Target, an IclR family transcriptional regulator from Pseudomonadota, possibly shown as a single domain: MATTVPAAARALAVFEVFAREKRELLKSELARLLDLPESSCSDLLSTLHEIGYVARTAGTKRYYPTSRLTNVAAEIAKHDELYAIGKEAAALLSEKTMESCYFGEIDDYEVRLVAAQEGSHRLRYVALEGDHVAIHATSIGKAILAEMDPQTRYRLLRLKPLRALTSNTIVNPEQLEAEIAKQRETGIFSAVDEGREGLSSFAISGRVGDRLVGLSLTGPSDRLKSHEKEYKEALLEVKEAAFGMDNAPKSKGRPRSPARGPRKNASSHS

Starting binder, a nanobody, numbered sequentially along the chain as shown: DVQLVESGGGLVQPGGSLRLSCAASESISRLDRMAWYRQGPGEQRELVAVILGQILRNYADSVKGRFTISRDNAKNMVYLLMSNLRPEDTAVYYCNRYNGGPWGQGTQVTVSS

Structure prediction before any mutation:
Amino acid sequence: MATTVPAAARALAVFEVFAREKRELLKSELARLLDLPESSCSDLLSTLHEIGYVARTAGTKRYYPTSRLTNVAAEIAKHDELYAIGKEAAALLSEKTMESCYFGEIDDYEVRLVAAQEGSHRLRYVALEGDHVAIHATSIGKAILAEMDPQTRYRLLRLKPLRALTSNTIVNPEQLEAEIAKQRETGIFSAVDEGREGLSSFAISGRVGDRLVGLSLTGPSDRLKSHEKEYKEALLEVKEAAFGMDNAPKSKGRPRSPARGPRKNASSHS
Amino acid sequence: DVQLVESGGGLVQPGGSLRLSCAASESISRLDRMAWYRQGPGEQRELVAVILGQILRNYADSVKGRFTISRDNAKNMVYLLMSNLRPEDTAVYYCNRYNGGPWGQGTQVTVSS
């Protein structure tokens, strides 16, 4: 069980209040909105003011955040390779397919959507960055599972019962493992009506540094069926450019006249 | 006809650096995968690096950590920054779309003491 540090949570809550209220606030207003005694709120504000995160207007005695939080967040985001890559990949895939696209990473027993791009079809699926989706019932989850350490995957799928979300959800771990192994042959994973009836997705997996990730497109089942070839080609294009393209090819393809360098053995049918 | 003109090659000592440029005669979409290839003497042309969009990049294992592909779509340019060059990097380097059209003349890179 994780232990919460109340002072840390309160300090961040101050900024959440300002983000919601969108105006300068008196100490008494902040204390009320935070559900804190005025003395506790005074201590929080005095600290945040001293370290440069809020400013106080002398004439009105009102507080407001400085640009310091924004600048710190921008510096963190500037070096957040995972989000930057995920956002561009999702955006490019969505531009190619017009479907909503998501880039995700495992978070406990689910997939957290790190980056999202809403599609441009009028009828479309919408999920938000930070949302979690079922690892066993989504194509993005299947894609991540396929490249996960086999012993870790085995334990993860058996730690809790796999919940039936539709009549098509695969709830048997052995059956799910078999489907994932079959889909791994093409490198494209699918979920048809498994997380929600009428909703389907295609996905690929990859790595950003050492981090295992997935990229998916999600939309109405009939539309994905109608555009299956086109959508899968778009996914492979992004995979080849961004996500663990097979740069150490095995000797599976027909030989060409490479001198002594490694051979790239990309799919000849894409 | 899209023409791709490579430049920036030359003779360099092992451990040295070069920056290759590729100028396109027409606008190149951010949705197009652009790539650098190389061909050593008597060898088949091999993929070295690919870029999609601004930051989606992948590399052959032999050049990872030493080469950086980039692009400037406003100038219709693709670049390959090569550092810590080795004799086995000696080749004619070509720019093209990934699975793309006609090849340019390339630019010779020679790494020798």

Structures and outcomes alike are computed, not measured: each reported effect rests on how favorably a structure prediction model rates the interface.

## Variant 1: R57Y

In terms of predicted binding, R57Y is a large step backward from the template, which stays as it is. R57 lies in CDR2 and meets the target through its backbone alone, in a hydrogen bond with the backbone of the target's A241. With Y57, the model settles on no reliable placement. The known contact does not explain so large an effect, since it does not involve the arginine side chain.

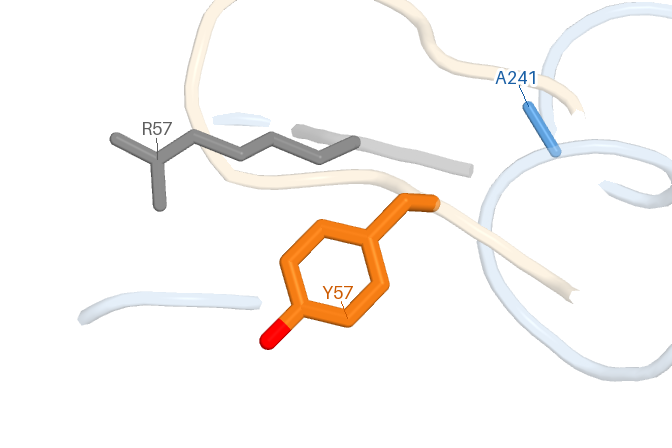
The R57Y swap near the target's A241, with the old side chain in gray, the new one in orange and the target's residues in blue. Here and below, any dashes link polar atoms that lie close in one sampled model; the discussion ignores those that don't recur across predictions.

## Variant 2: R33G with Y98G

Binding-wise, the variant carrying R33G and Y98G is predicted to be improved, and both swaps enter the template. In CDR1, R33 packs against the target's E237 and forms a salt bridge with its E240; G33 keeps only a backbone hydrogen bond to E237. In CDR3, Y98 makes slight contact with E240, and G98 makes no lasting contact. The binder shifts, and contacts appear elsewhere: L47 packs against E240, the L56 backbone hydrogen-bonds to E88, and the N58 side chain reaches the backbone of F243. These gains may outweigh the lost salt bridge, but the two swaps cannot be credited separately.

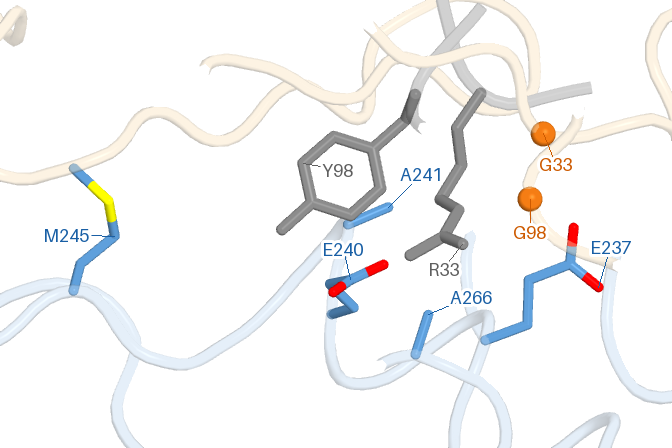
R33G and Y98G, drawn with the target's E237, E240, A241 and M245.

## Variant 3: N58D

It is N58D that is being evaluated, and the resulting binder is predicted to be a much looser binder of the target than the template, which is retained. N58, in CDR2, hydrogen-bonds through its side chain to the backbone of the target's E240 and F243, and packs against A241 and M245. For D58 the model offers no dependable pose. Aspartate is similar in size but replaces a neutral amide with a negative charge, probably a poor exchange beside the acidic E240.

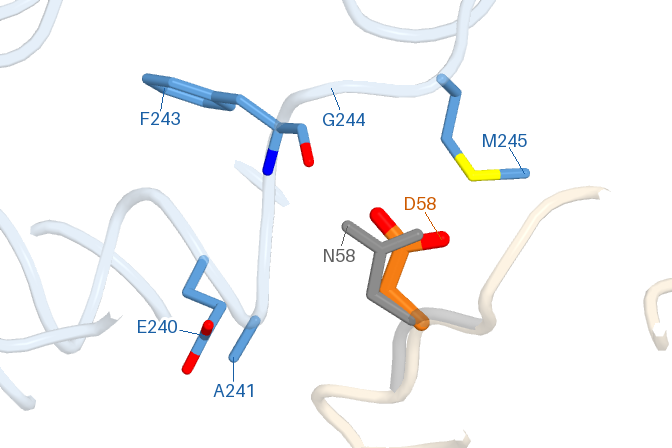
N58D laid onto the template's pose, beside the target's E240, A241, F243 and M245.

## Variant 4: G53F with G100R

Once G53F and G100R are adopted together, the binder is predicted to bind the target far more loosely, so neither is carried forward. G53, in CDR2, only grazes the target's E88 and L92, while G100, in CDR3, has no stable contact. The model places neither replacement with confidence. A large aromatic ring at position 53 may crowd the nearby helix, but the pair does not show which swap does the harm.

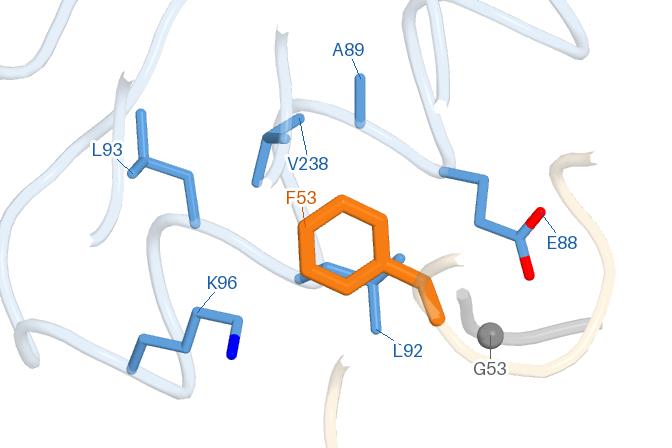
The G53F swap laid onto the template's pose, near the target's E88, A89 and L92.

## Variant 5: L56F with N58P

With L56F and N58P, the binder appears, by prediction, to bind the target much less tightly, and the template is unchanged. Both positions are in CDR2. L56 packs against the target's I85, E88, A89, L92, A241 and A242, and its backbone hydrogen-bonds to E88. N58 supplies side-chain hydrogen bonds to the backbone of E240 and F243. Neither new residue has a trustworthy position. Proline lacks the amide group that N58 uses, a likely part of the problem, though the effect of L56F remains unseparated.

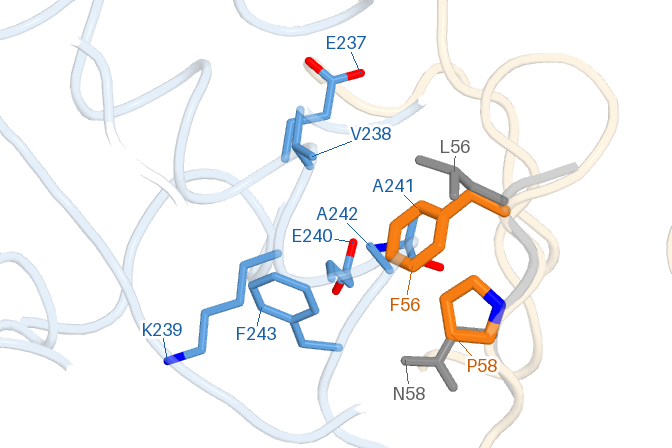
L56F and N58P laid onto the template's pose, with the target's E240, A241, A242 and F243.

## Variant 6: Q54D with L56V

In terms of predicted binding, the pairing of Q54D and L56V is a large step backward from the template, and both swaps are dropped. Q54 forms a backbone hydrogen bond to the target's E88, next to the broad nonpolar contact made by L56. The modelled complex gives no firm location for D54 or V56. Aspartate brings a negative charge close to the acidic E88, which may be unfavorable; valine is also smaller than leucine, and the two effects cannot be told apart.

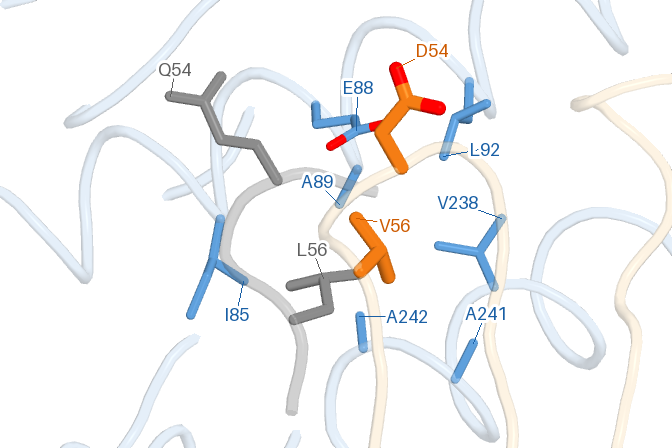
Q54D and L56V, drawn with the target's I85, E88, A89 and L92.

## Variant 7: L52Y

Binding-wise, the L52Y variant is predicted to be severely impaired, leaving the template in place. L52, in CDR2, packs against the target's L92, V238 and A241, a nonpolar group that suits its compact, greasy side chain. Y52 has no well-defined pose. Tyrosine is larger and carries a polar hydroxyl, so it probably fits this spot poorly.

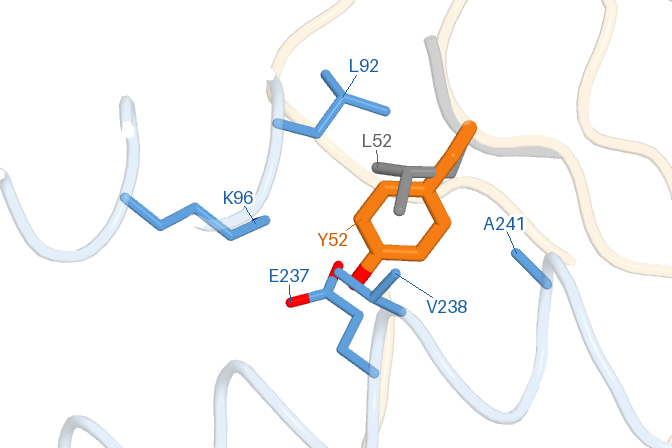
L52Y laid onto the template's pose, facing the target's L92, V238 and A241.

## Variant 8: I55P

It is I55P that is being evaluated, and the resulting binder is predicted to be a far looser binder of the target than the template, which persists. I55, in CDR2, packs against the target's A84, I85 and E88 and adds a backbone hydrogen bond to E88. The model cannot place P55 convincingly. Proline has a smaller side chain locked into a rigid ring, and may not preserve both the packing and the backbone contact.

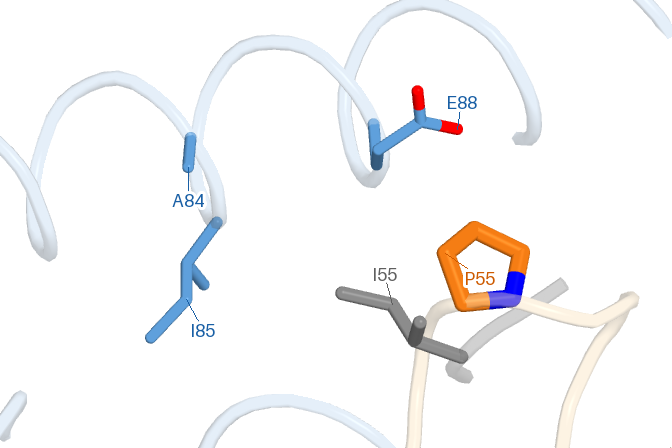
The I55P swap beside the target's A84, I85 and E88.

## Variant 9: L52R

Once the L52R variant is adopted, the binder is predicted to bind the target far more loosely, and the swap is not kept. The leucine at this CDR2 position rests against the target's L92, V238 and A241. R52 is left without a reliable placement. A long, positively charged side chain is a likely mismatch for these nonpolar neighbors.

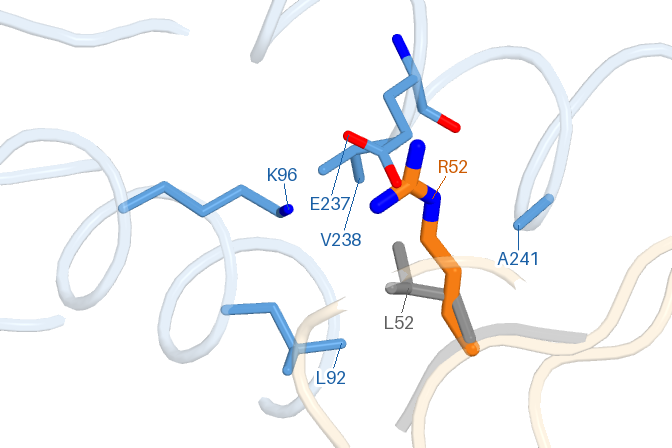
L52R laid onto the template's pose, with the target's L92, V238 and A241.

## Variant 10: N58Y

With N58Y, the binder appears, by prediction, to bind the target much less tightly, so N58 remains in the template. Its side chain holds the backbone of the target's E240 and F243 while packing against A241 and M245. No settled arrangement emerges for Y58. Tyrosine can still form hydrogen bonds, but it is much bulkier than asparagine and probably cannot take over the same compact role.

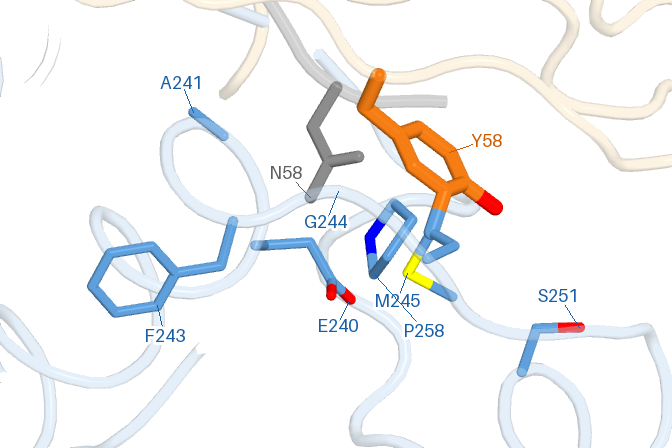
N58Y near the target's E240, A241, F243 and M245.

## Variant 11: G33A with L52I

In terms of predicted binding, G33A combined with L52I is a step backward from the template, and neither swap is retained. A33 keeps the CDR1 backbone hydrogen bond to the target's E237 and also packs against that residue. I52 still packs against L92 and A241 but no longer against V238, and the binder shifts. The reduced nonpolar contact at position 52 may contribute, but the pair does not isolate it.

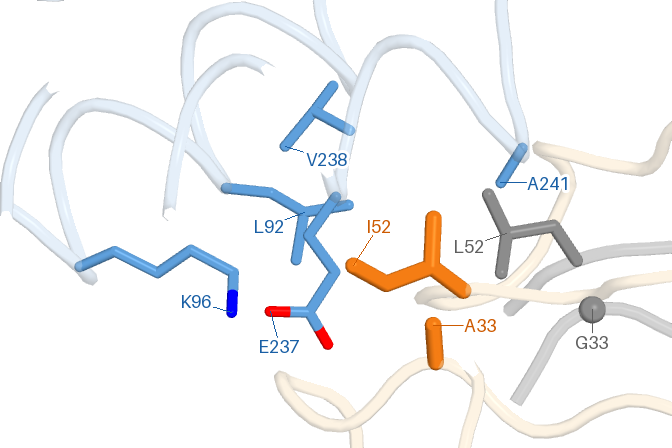
G33A and L52I, drawn with the target's L92, E237, V238 and A241.

## Variant 12: D32F

Binding-wise, the D32F variant is predicted to be impaired, and the template keeps D32. This CDR1 aspartate has only a glancing contact with the target's E237, and F32 is not confidently positioned. The contacts do not explain the result; removing a negative charge near an acidic residue might even have been expected to help.

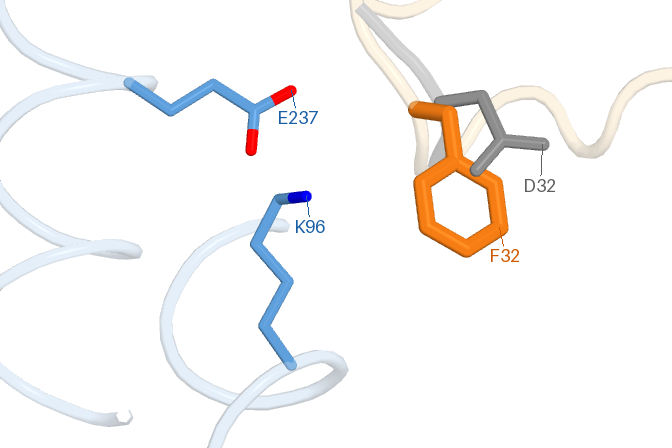
D32F laid onto the template's pose, near the target's K96 and E237.

## Variant 13: G53W

It is G53W that is being evaluated, and the resulting binder is predicted to be a much looser binder of the target than the template, which carries on with G53. The glycine sits in CDR2 with only light contact to the target's E88 and L92. W53 yields no credible pose. The swap puts a very large aromatic side chain where there was none, and crowding is the likeliest reason.

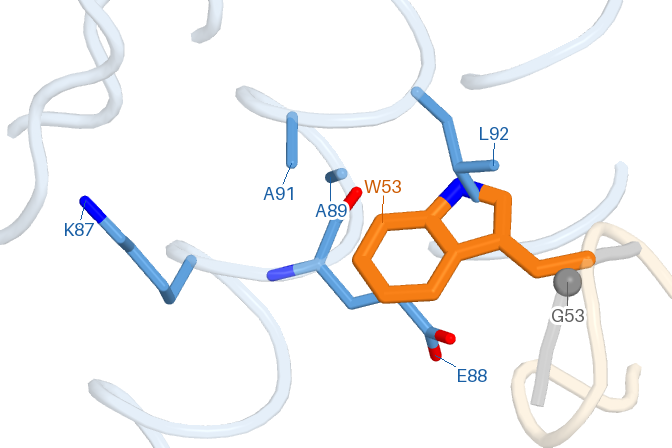
G53W laid onto the template's pose, with the target's E88, A89 and L92.

## Variant 14: N99R

Once the N99R variant is adopted, the binder is predicted to bind the target more tightly, and R99 joins G33 and G98 in the template. N99, in CDR3, has no lasting contact with the target. R99 packs against the target's E233 and forms a salt bridge with it, as the binder shifts. Pairing a positive side chain with an acidic residue plausibly accounts for the gain.

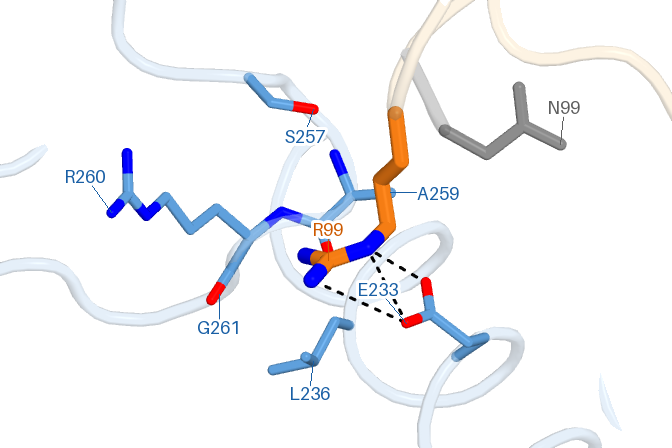
N99R near the target's E233 and L236, with the old binder laid onto the new pose.

## Variant 15: L56K

With L56K, the binder appears, by prediction, to bind the target less tightly, and L56 stays in the template. L56 is the CDR2 leucine with the broad contact across the target's I85, E88, A89, L92, A241 and A242; K56 makes no lasting contact at all. The binder shifts, and I55 now packs against A89, L92 and A241 but leaves A84. L47 loses its packing on M245, and N58 its bond to the F243 backbone. A charged side chain probably cannot replace leucine among so many nonpolar neighbors.

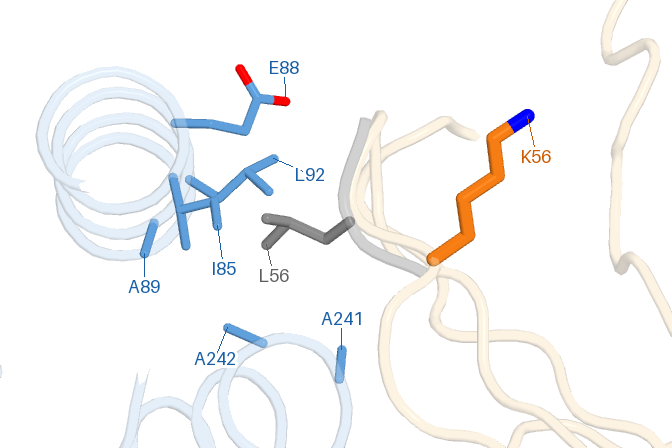
L56K beside the target's I85, A89, L92 and A242.

## Variant 16: G98E

In terms of predicted binding, G98E is a step backward from the template, so G98 is kept. The CDR3 glycine has no stable contact with the target. E98 does pack against the target's E237 and E240, but all three side chains are acidic, and the binder shifts. Repulsion between like charges is the probable cost, showing that added contact is not always favorable.

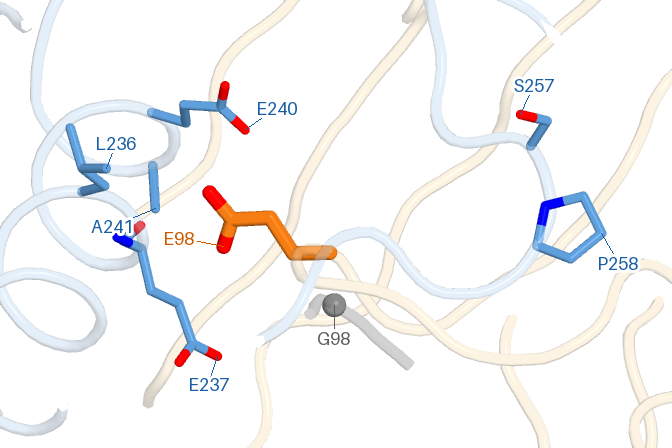
The G98E swap, with the target's E237, E240 and A241.

## Variant 17: G33H

Binding-wise, the G33H variant is predicted to be greatly improved, and H33 enters the template. G33 offers the target's E237 a backbone hydrogen bond from CDR1. H33 instead packs against E237 and hydrogen-bonds to E240. The pose shifts, and R99 now packs against L236 and E240 and adds a salt bridge with E240. Histidine's polar ring plausibly suits this acidic surface, with R99 reinforcing the same patch.

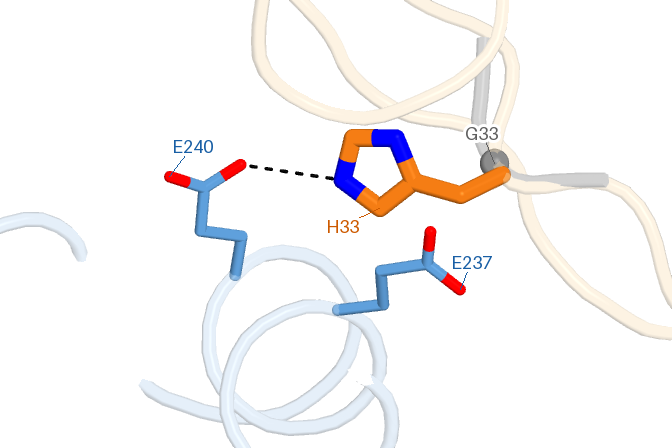
G33H, drawn with the target's E237 and E240.

## Final design

The last template is the best design overall. It differs from the starting nanobody by R33H, Y98G and N99R, and is predicted to bind far more tightly, through an interface modelled with confidence.

Final binder: DVQLVESGGGLVQPGGSLRLSCAASESISRLDHMAWYRQGPGEQRELVAVILGQILRNYADSVKGRFTISRDNAKNMVYLLMSNLRPEDTAVYYCNRGRGGPWGQGTQVTVSS

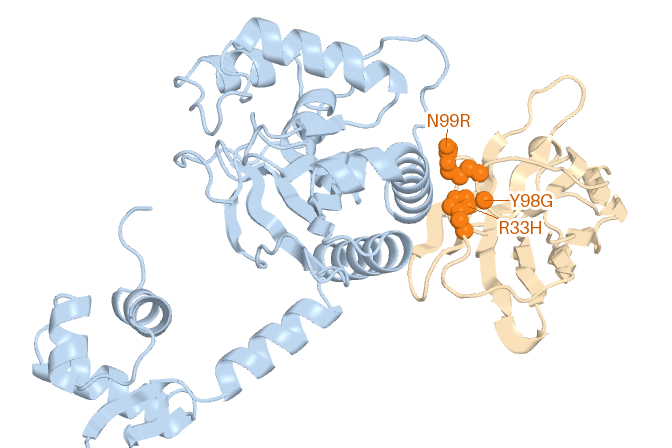
The whole final complex, with the target in pale blue, the binder in pale orange and the side chains that differ from the start as orange spheres.

## What this target favors in a binder

The predictions favor a nonpolar CDR2 core flanked by groups that complement acidic residues. L52 and L56 face the target's L92 and A241, where aliphatic side chains fit. Tyrosine or arginine at 52, and lysine at 56, are each predicted to weaken binding. Isoleucine at 52, and phenylalanine or valine at 56, appear only in losing pairs, so their own effects remain open. I55 is best kept over proline.

Position 58 favors asparagine, a compact neutral amide that reaches the backbone of E240 and F243. Aspartate and tyrosine each fare far worse there, and proline does so as part of a pair. Position 53 favors glycine over tryptophan; phenylalanine there points the same way, though only alongside G100R.

The target's E233, E237 and E240 favor a positive or hydrogen-bonding partner. R99 and H33 fill these roles, while a glutamate at 98 is predicted to hurt. Charge alone is not a sufficient guide: the starting R33 also bridges E240, yet replacing it together with Y98 is predicted to help, and histidine later does much better than glycine at that position.

R57 and D32 are also best left alone in these predictions, for reasons the contacts do not reveal. R30, which pairs with the target's E95, and L31, whose backbone bonds to K96, are never varied, so their contacts suggest a supporting role without testing it.